The target was pyrroloquinoline quinone biosynthesis protein PqqD, from bacteria.

Target sequence: MLNKKLKLSPSVLKRFEPSVGYCFYNARNKACINTDYTSGTIVAALDGTLSVKEVLDILLENNKDVSSETLKEKLVNIFETLLKEEFLDEID

Starting minibinder: EPDEPDEDYPPEFLANIKEFVKNIKKGTRKPPKGAKLLDFGLSEKQSKKAAKAFLKAMKKKRKS

In silico complex, binder last:
Amino acid sequence: MLNKKLKLSPSVLKRFEPSVGYCFYNARNKACINTDYTSGTIVAALDGTLSVKEVLDILLENNKDVSSETLKEKLVNIFETLLKEEFLDEID
Amino acid sequence: EPDEPDEDYPPEFLANIKEFVKNIKKGTRKPPKGAKLLDFGLSEKQSKKAAKAFLKAMKKKRKS
């Protein structure tokens, strides 16, 4: 997982709602996912430039009061869910 | 008739957006029925800081 580079699928529509978060819709399967500001900003901007590890490191650098293992677990679970529901594509 | 497809979004997405906004404004952090709520559990302040850092890192990595 950490070595992977992920990209937002072209089938996904996105909507930013100020003070609320993001809404995502996958036209391929009609699934919806809702997020807070940070999660949505990261997902919406994924284009294969950063690895999952690089995303994790950025989050850890900006949230030193969060356990690295806890944040890693959350991030991996989020990206696994997004891959399973085809919101993200794996770059290889 | 439900044939006004001049919006950018499918009806099910519009319904999701409206319900999510409604829930959050009520102080309930719940996803609409049938959707999933994903977040890292960060405060609004921490989230804004992390998002800025993320976008900056992406711009830096994209430069040759």
């Amino acid at each position: 997982m950490l070595n992977k580079k992920l990209k937002l699928s072209p089938s996904v529509l996105k909507r930013f709602e100020p003070s609320v978060g993001y809404c995502f819709y996958n036209a391929r399967n009609k699934a919806c996912i809702n997020t807070d500001y940070t999660s949505g900003t990261i997902v919406a901007a994924l284009d294969g430039t950063l690895s999952v590890k690089e995303v994790l490191d950025i989050l850890l650098e900006n949230n030193k009061d969060v356990s690295s293992e806890t944040l890693k677990e959350k991030l991996v679970n989020i990206f696994e869910t997004l891959l399973k529901e085809e919101f993200l594509d794996e770059i290889d | 008739e439900p044939d006004e497809p001049d919006e950018d979004y499918p009806p099910e997405f519009l319904a999701n957006i409206k319900e999510f906004v409604k829930n959050i404004k009520k102080g309930t952090r719940k996803p609409p029925k049938g959707a999933k709520l994903l977040d890292f559990g960060l405060s609004e302040k921490q989230s804004k800081k992390a998002a800025k850092a993320f976008l900056k890192a992406m711009k830096k990595k994209r430069k040759s």

No experiment stands behind the structures or binding outcomes that follow; all were computed predictions.

The first trial was Q46->R + S47->D, and its likely effect was that predicted binding got neither stronger nor weaker. In the binder's second helix, Q46 had hydrogen-bonded to target D65, and S47 to target D36 and T38. Their replacements only grazed the target, and the contacts did not explain why that cost so little. The starting design remained the parent.

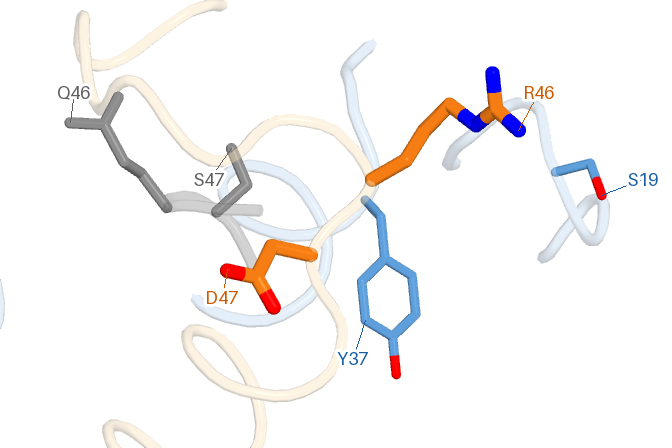
Q46->R + S47->D near target S19 and Y37, with the old binder laid onto the new pose, old side chains in gray, new ones in orange and target residues in blue. Only one of the repeated predictions is pictured each time, with dashes for its possible hydrogen bonds; the text goes by what most predictions agree on, which may be fewer bonds.

Next came A35->Q, and honestly, the prediction looked like a step backward. This loop residue still touched target C32 and added a hydrogen bond to target N34. But binder N16 lost its own bond to N34, and binder F13 lost target L13 and K14. The longer side chain may have disturbed the first helix, and it was dropped.

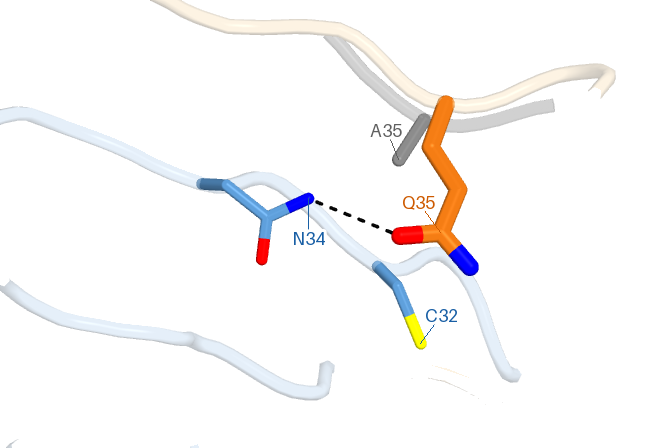
A35->Q beside target C32 and N34.

When L38->E + A50->S was modeled, the complex was destabilized. L38, on the binder's strand, had rested against target I33, I78 and L82, with its backbone paired to N34. Glutamate gave that up for a salt bridge to target K74, while S50 bonded to target N63. Putting a charge on a hydrophobic patch was the likelier culprit, and neither substitution was kept.

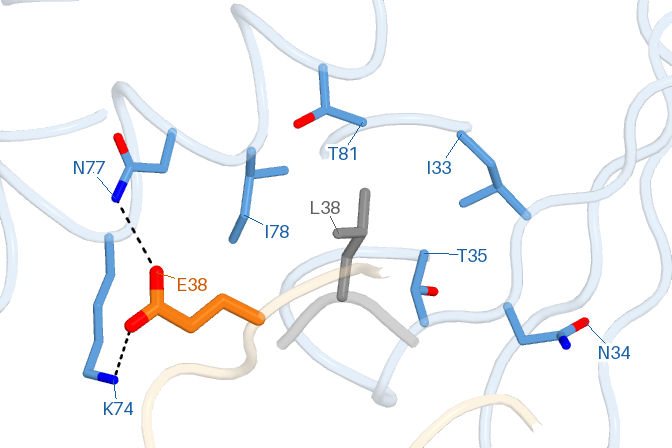
L38->E among target I33, N34, K74 and I78.

With L38->F + A57->K, binding held steady, per the model. Phenylalanine preserved the leucine's packing and backbone pairing and also reached target T81. In the second helix, K57 added target L50 to the alanine's contact with I58. The patch under position 38 apparently tolerated a larger hydrophobic group, but the parent stayed.

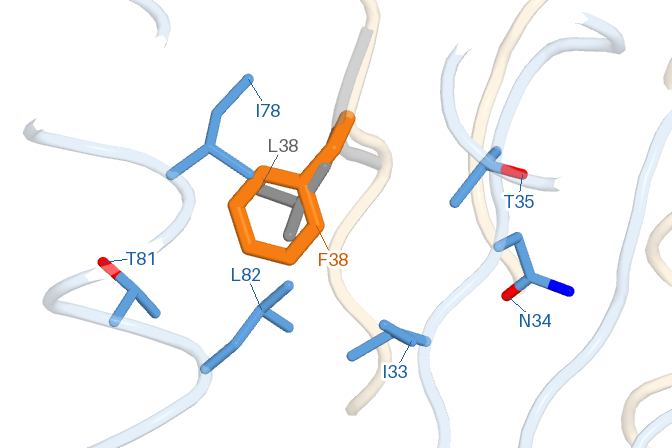
L38->F against target I33, I78, T81 and L82.

The predicted effect of F40->M was stronger binding. Like phenylalanine, methionine at this loop position nestled against target S39, L59, L71, L75 and I78, but its backbone now hydrogen-bonded to target D36 and S39. Binder L38 also paired with the backbone of D36. A flexible side chain perhaps let the main chain settle closer. This became the parent.

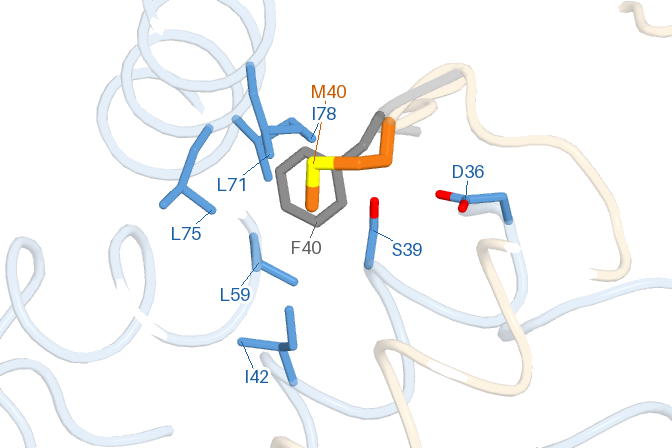
F40->M among target D36, S39, L59, L71, L75 and I78.

The F13->V + K49->E mutant looked like a setback in the prediction. From the first helix, F13 had spread across target L13, K14, R15, C23, F24 and Y25; valine reached only Y25. Binder position 49 also lost its contact with target N62. Removing the broad ring probably mattered more, though it was not tested alone, and the pair was discarded.

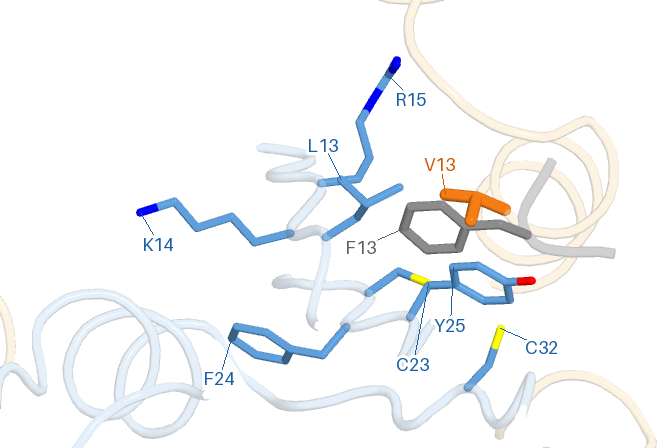
F13->V facing target L13, R15, C23, F24 and Y25.

When D3->N + F20->Y was modeled, the complex was stabilized. Binder D3 had made no lasting contact, whereas asparagine lay against target R15 and bonded to the backbone of F16. Tyrosine, in the first helix, retained the ring's packing on target V20, C23 and N34 and added a hydrogen bond to the T35 backbone. Either could have helped, and both were carried forward.

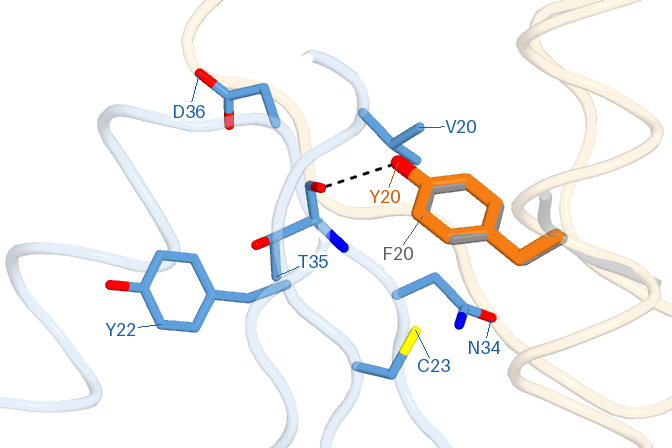
F20->Y beside target V20, C23, N34 and T35.

Then came P31->A + S47->D + M58->V, and binding rose, per the model. Binder positions 31 and 58 changed little, still brushing target N34 and touching L50, respectively. Aspartate 47 retained the serine's bonds to target T38 and added bonds to the backbone of Y37 and T38, despite the like charge of target D36 nearby. Carboxylates suit the exposed amides at the start of a target helix, although this one had made no such bonds in the first trial. All three entered the parent, with the credit unresolved.

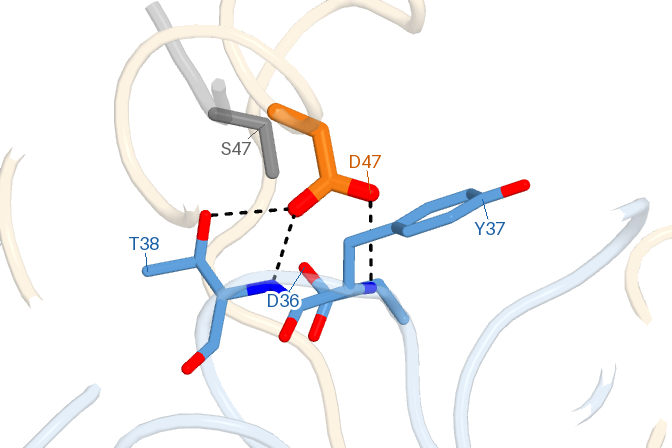
S47->D at target D36, Y37 and T38.

For V21->M, the expected effect was no real change in binding. Both side chains leaned from the first helix onto target E17 and V20, so the extra length found no new partner. Binder R29 gained bonds to the target backbone without evident benefit, and valine stayed.

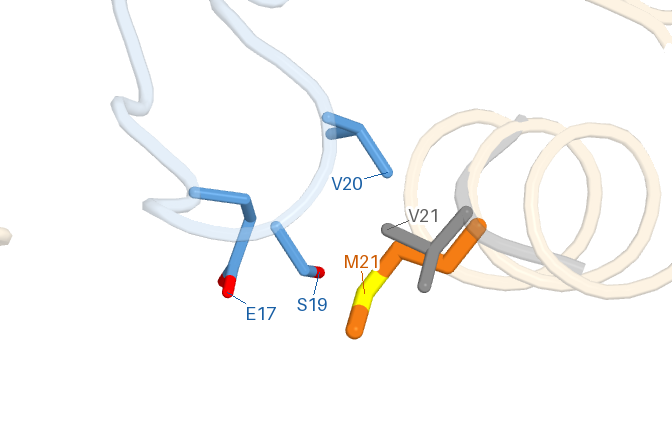
V21->M next to target E17 and V20.

Honestly, the K61->H mutant looked like a wash in the model. Near the end of the second helix, histidine still touched target L50 but lost the lysine's salt bridge to target E54. That ion pair seemingly contributed little, and the parent was unchanged.

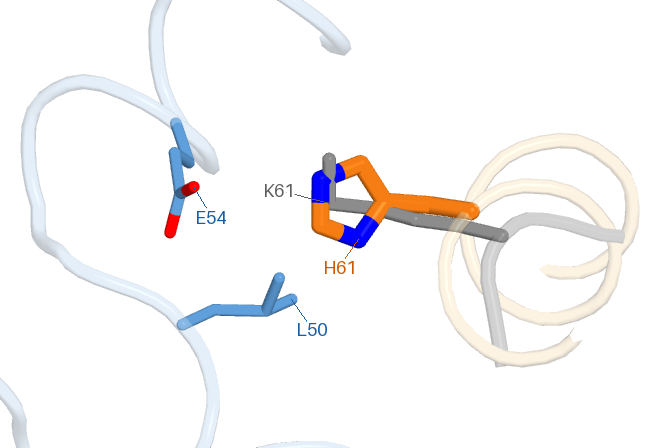
K61->H near target L50 and E54.

When A35->S was modeled, the complex was essentially unaffected. Like glutamine earlier, serine touched target C32 and bonded to N34, but without costing binder F13 and N16 their contacts. This suggested that smallness mattered more here than the extra bond. Alanine was retained.

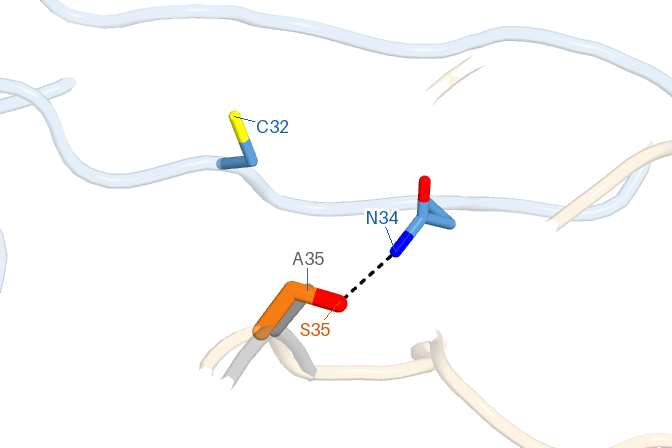
A35->S beside target C32 and N34.

With K36->I, predicted binding stayed level. This strand residue exchanged its salt bridge to target E85 for packing against I33, T81 and E85, while its backbone remained paired with target N34 and also bonded to C32. The gains and losses may have canceled, and lysine stayed.

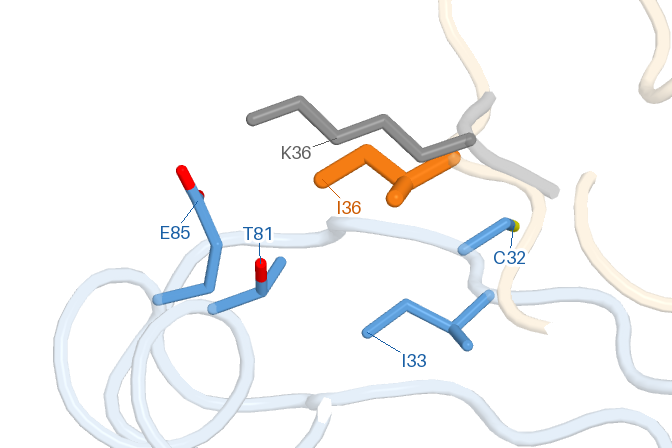
K36->I among target C32, I33, T81 and E85.

The computed effect of E12->L + Y20->T + L37->H was much weaker binding. Binder position 12 lost its hydrogen bond and packing with target Y25, touching K30 instead. Threonine 20 bonded to target N34 but no longer reached C23 or the T35 backbone, while H37 settled against T35. Binder N3 also let go. Weakening the first helix's hold at both positions plausibly did the damage, and the set was rejected.

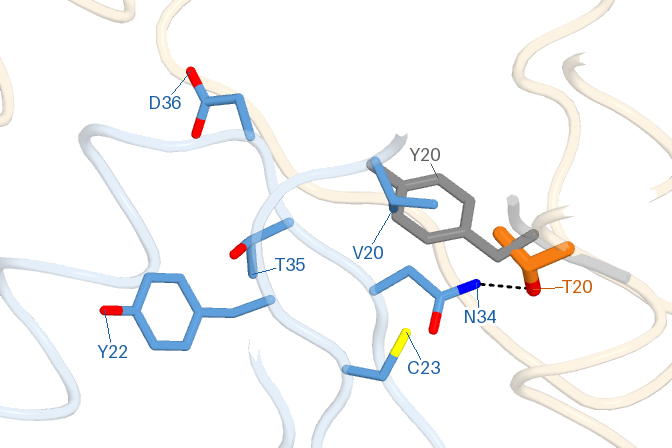
Y20->T facing target V20, C23, N34 and T35.

The E4->L + L42->W mutant looked like an improvement in the prediction. Position 4 only skimmed the target before and after. In the loop preceding the second helix, L42 had touched just target V66, whereas tryptophan spanned T38, N63, V66 and L71. Binder Q46 also gained a bond to target N63. The large ring, suited to this partly polar surface, seemed the likelier contributor, and both substitutions joined the parent.

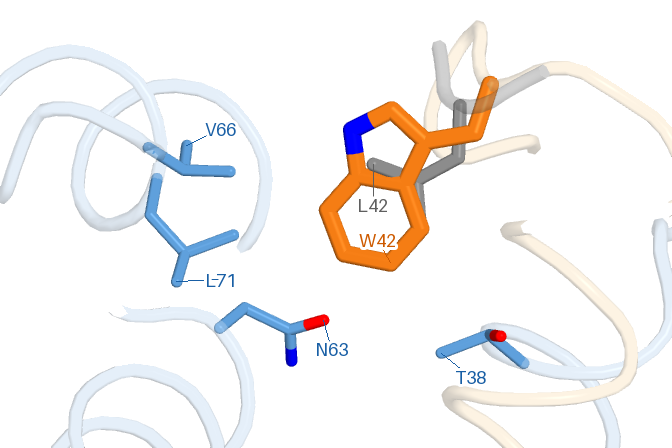
L42->W against target T38, N63, V66 and L71.

When F13->M + D47->L + A57->M was modeled, the complex was greatly destabilized. Methionine 13 gained target K14 but lost R15 and F24. Leucine 47 could not reproduce the aspartate's side-chain bonds to target Y37 and T38. New packing by binder M57 on target L50 and I58 evidently did not compensate. Either loss could have been responsible, and the parent stood.

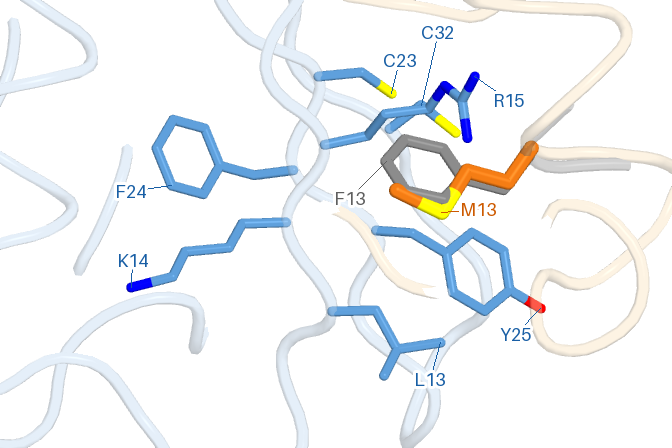
F13->M facing target L13, K14, R15, C23, F24 and Y25.

With Y9->F + R29->Y + K36->M, binding dropped sharply, per the model. In the binder's opening loop, phenylalanine still touched target L13 and R15 but lost the tyrosine's bond to the K14 backbone. Position 29 remained marginal, and M36 traded the salt bridge to target E85 for packing, much as the tolerated isoleucine had. That cast suspicion on the missing hydroxyl, though the contacts hardly explained so large a fall. Nothing was carried forward.

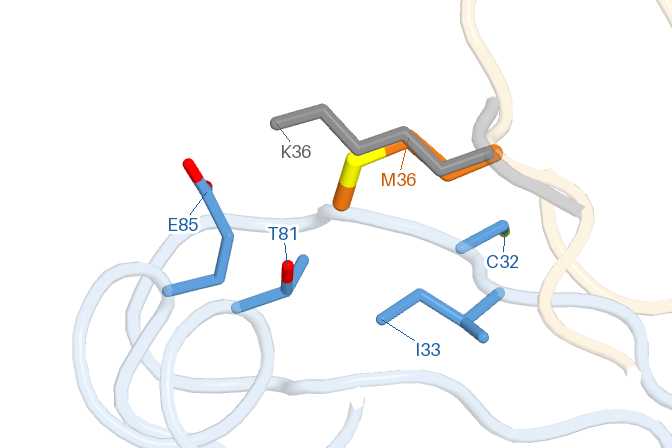
K36->M among target C32, I33, T81 and E85.

The predicted effect of N16->Y + D47->M was far weaker binding. Tyrosine 16 preserved the asparagine's contact with target C32 and its bond to N34, but binder F13, Y20 and V21 each lost contacts, perhaps through crowding. Methionine 47, like leucine, forfeited the side-chain bonds to target Y37 and T38. Both may have hurt, and neither was kept.

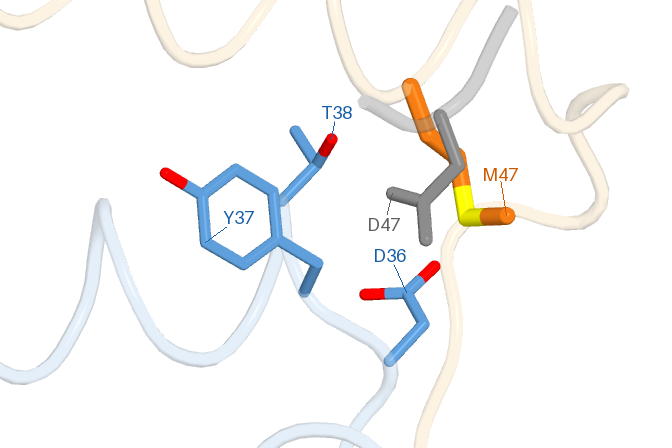
D47->M at target D36, Y37 and T38.

The best design overall therefore carried D3->N + E4->L + P31->A + F20->Y + F40->M + L42->W + S47->D + M58->V. It was predicted to bind far better than the starting design, with a confidently modeled interface.

Final sequence: EPNLPDEDYPPEFLANIKEYVKNIKKGTRKAPKGAKLLDMGWSEKQDKKAAKAFLKAVKKKRKS

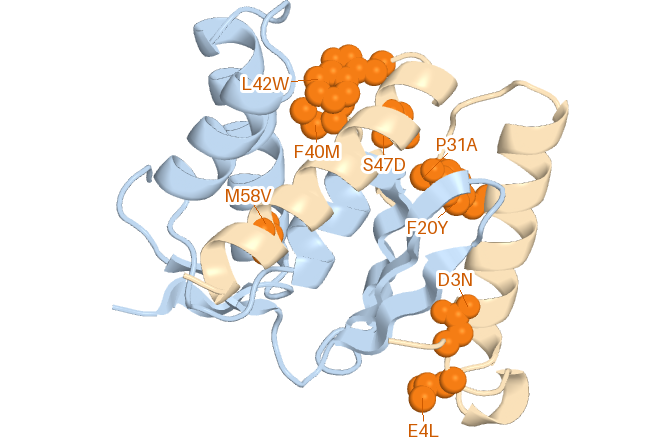
The final complex, with the target in pale blue, the binder in pale orange and side chains that differ from the start as orange spheres.

So what did this target want? Along its strands, the predictions favored broad aromatic side chains, with binder F13 covering target L13, R15 and C23 through Y25, and Y20 lying over V20, C23 and N34. They also favored polar groups that reached the target backbone, from binder N3, Y9 and Y20, and designs that kept E12 and N16. The binder's strand did best paired with target N34, with a small residue at 35 and a hydrophobic one at 38.

On the target's helical side, the predictions favored flexible methionine at binder position 40, which ended up against target T38 and K74, a large ring at 42, and aspartate at 47 bonding to target Y37 and T38. Binder F54 supplied hydrophobic packing but was never varied. The salt bridges from binder 36 and 61 each appeared dispensable.

The predictions argued against glutamine at 35 and against designs with a charge at 38, smaller side chains at 13 or 20, or a hydrophobic residue at 47. Except for position 35, those warnings came from combined substitutions and remained inferences.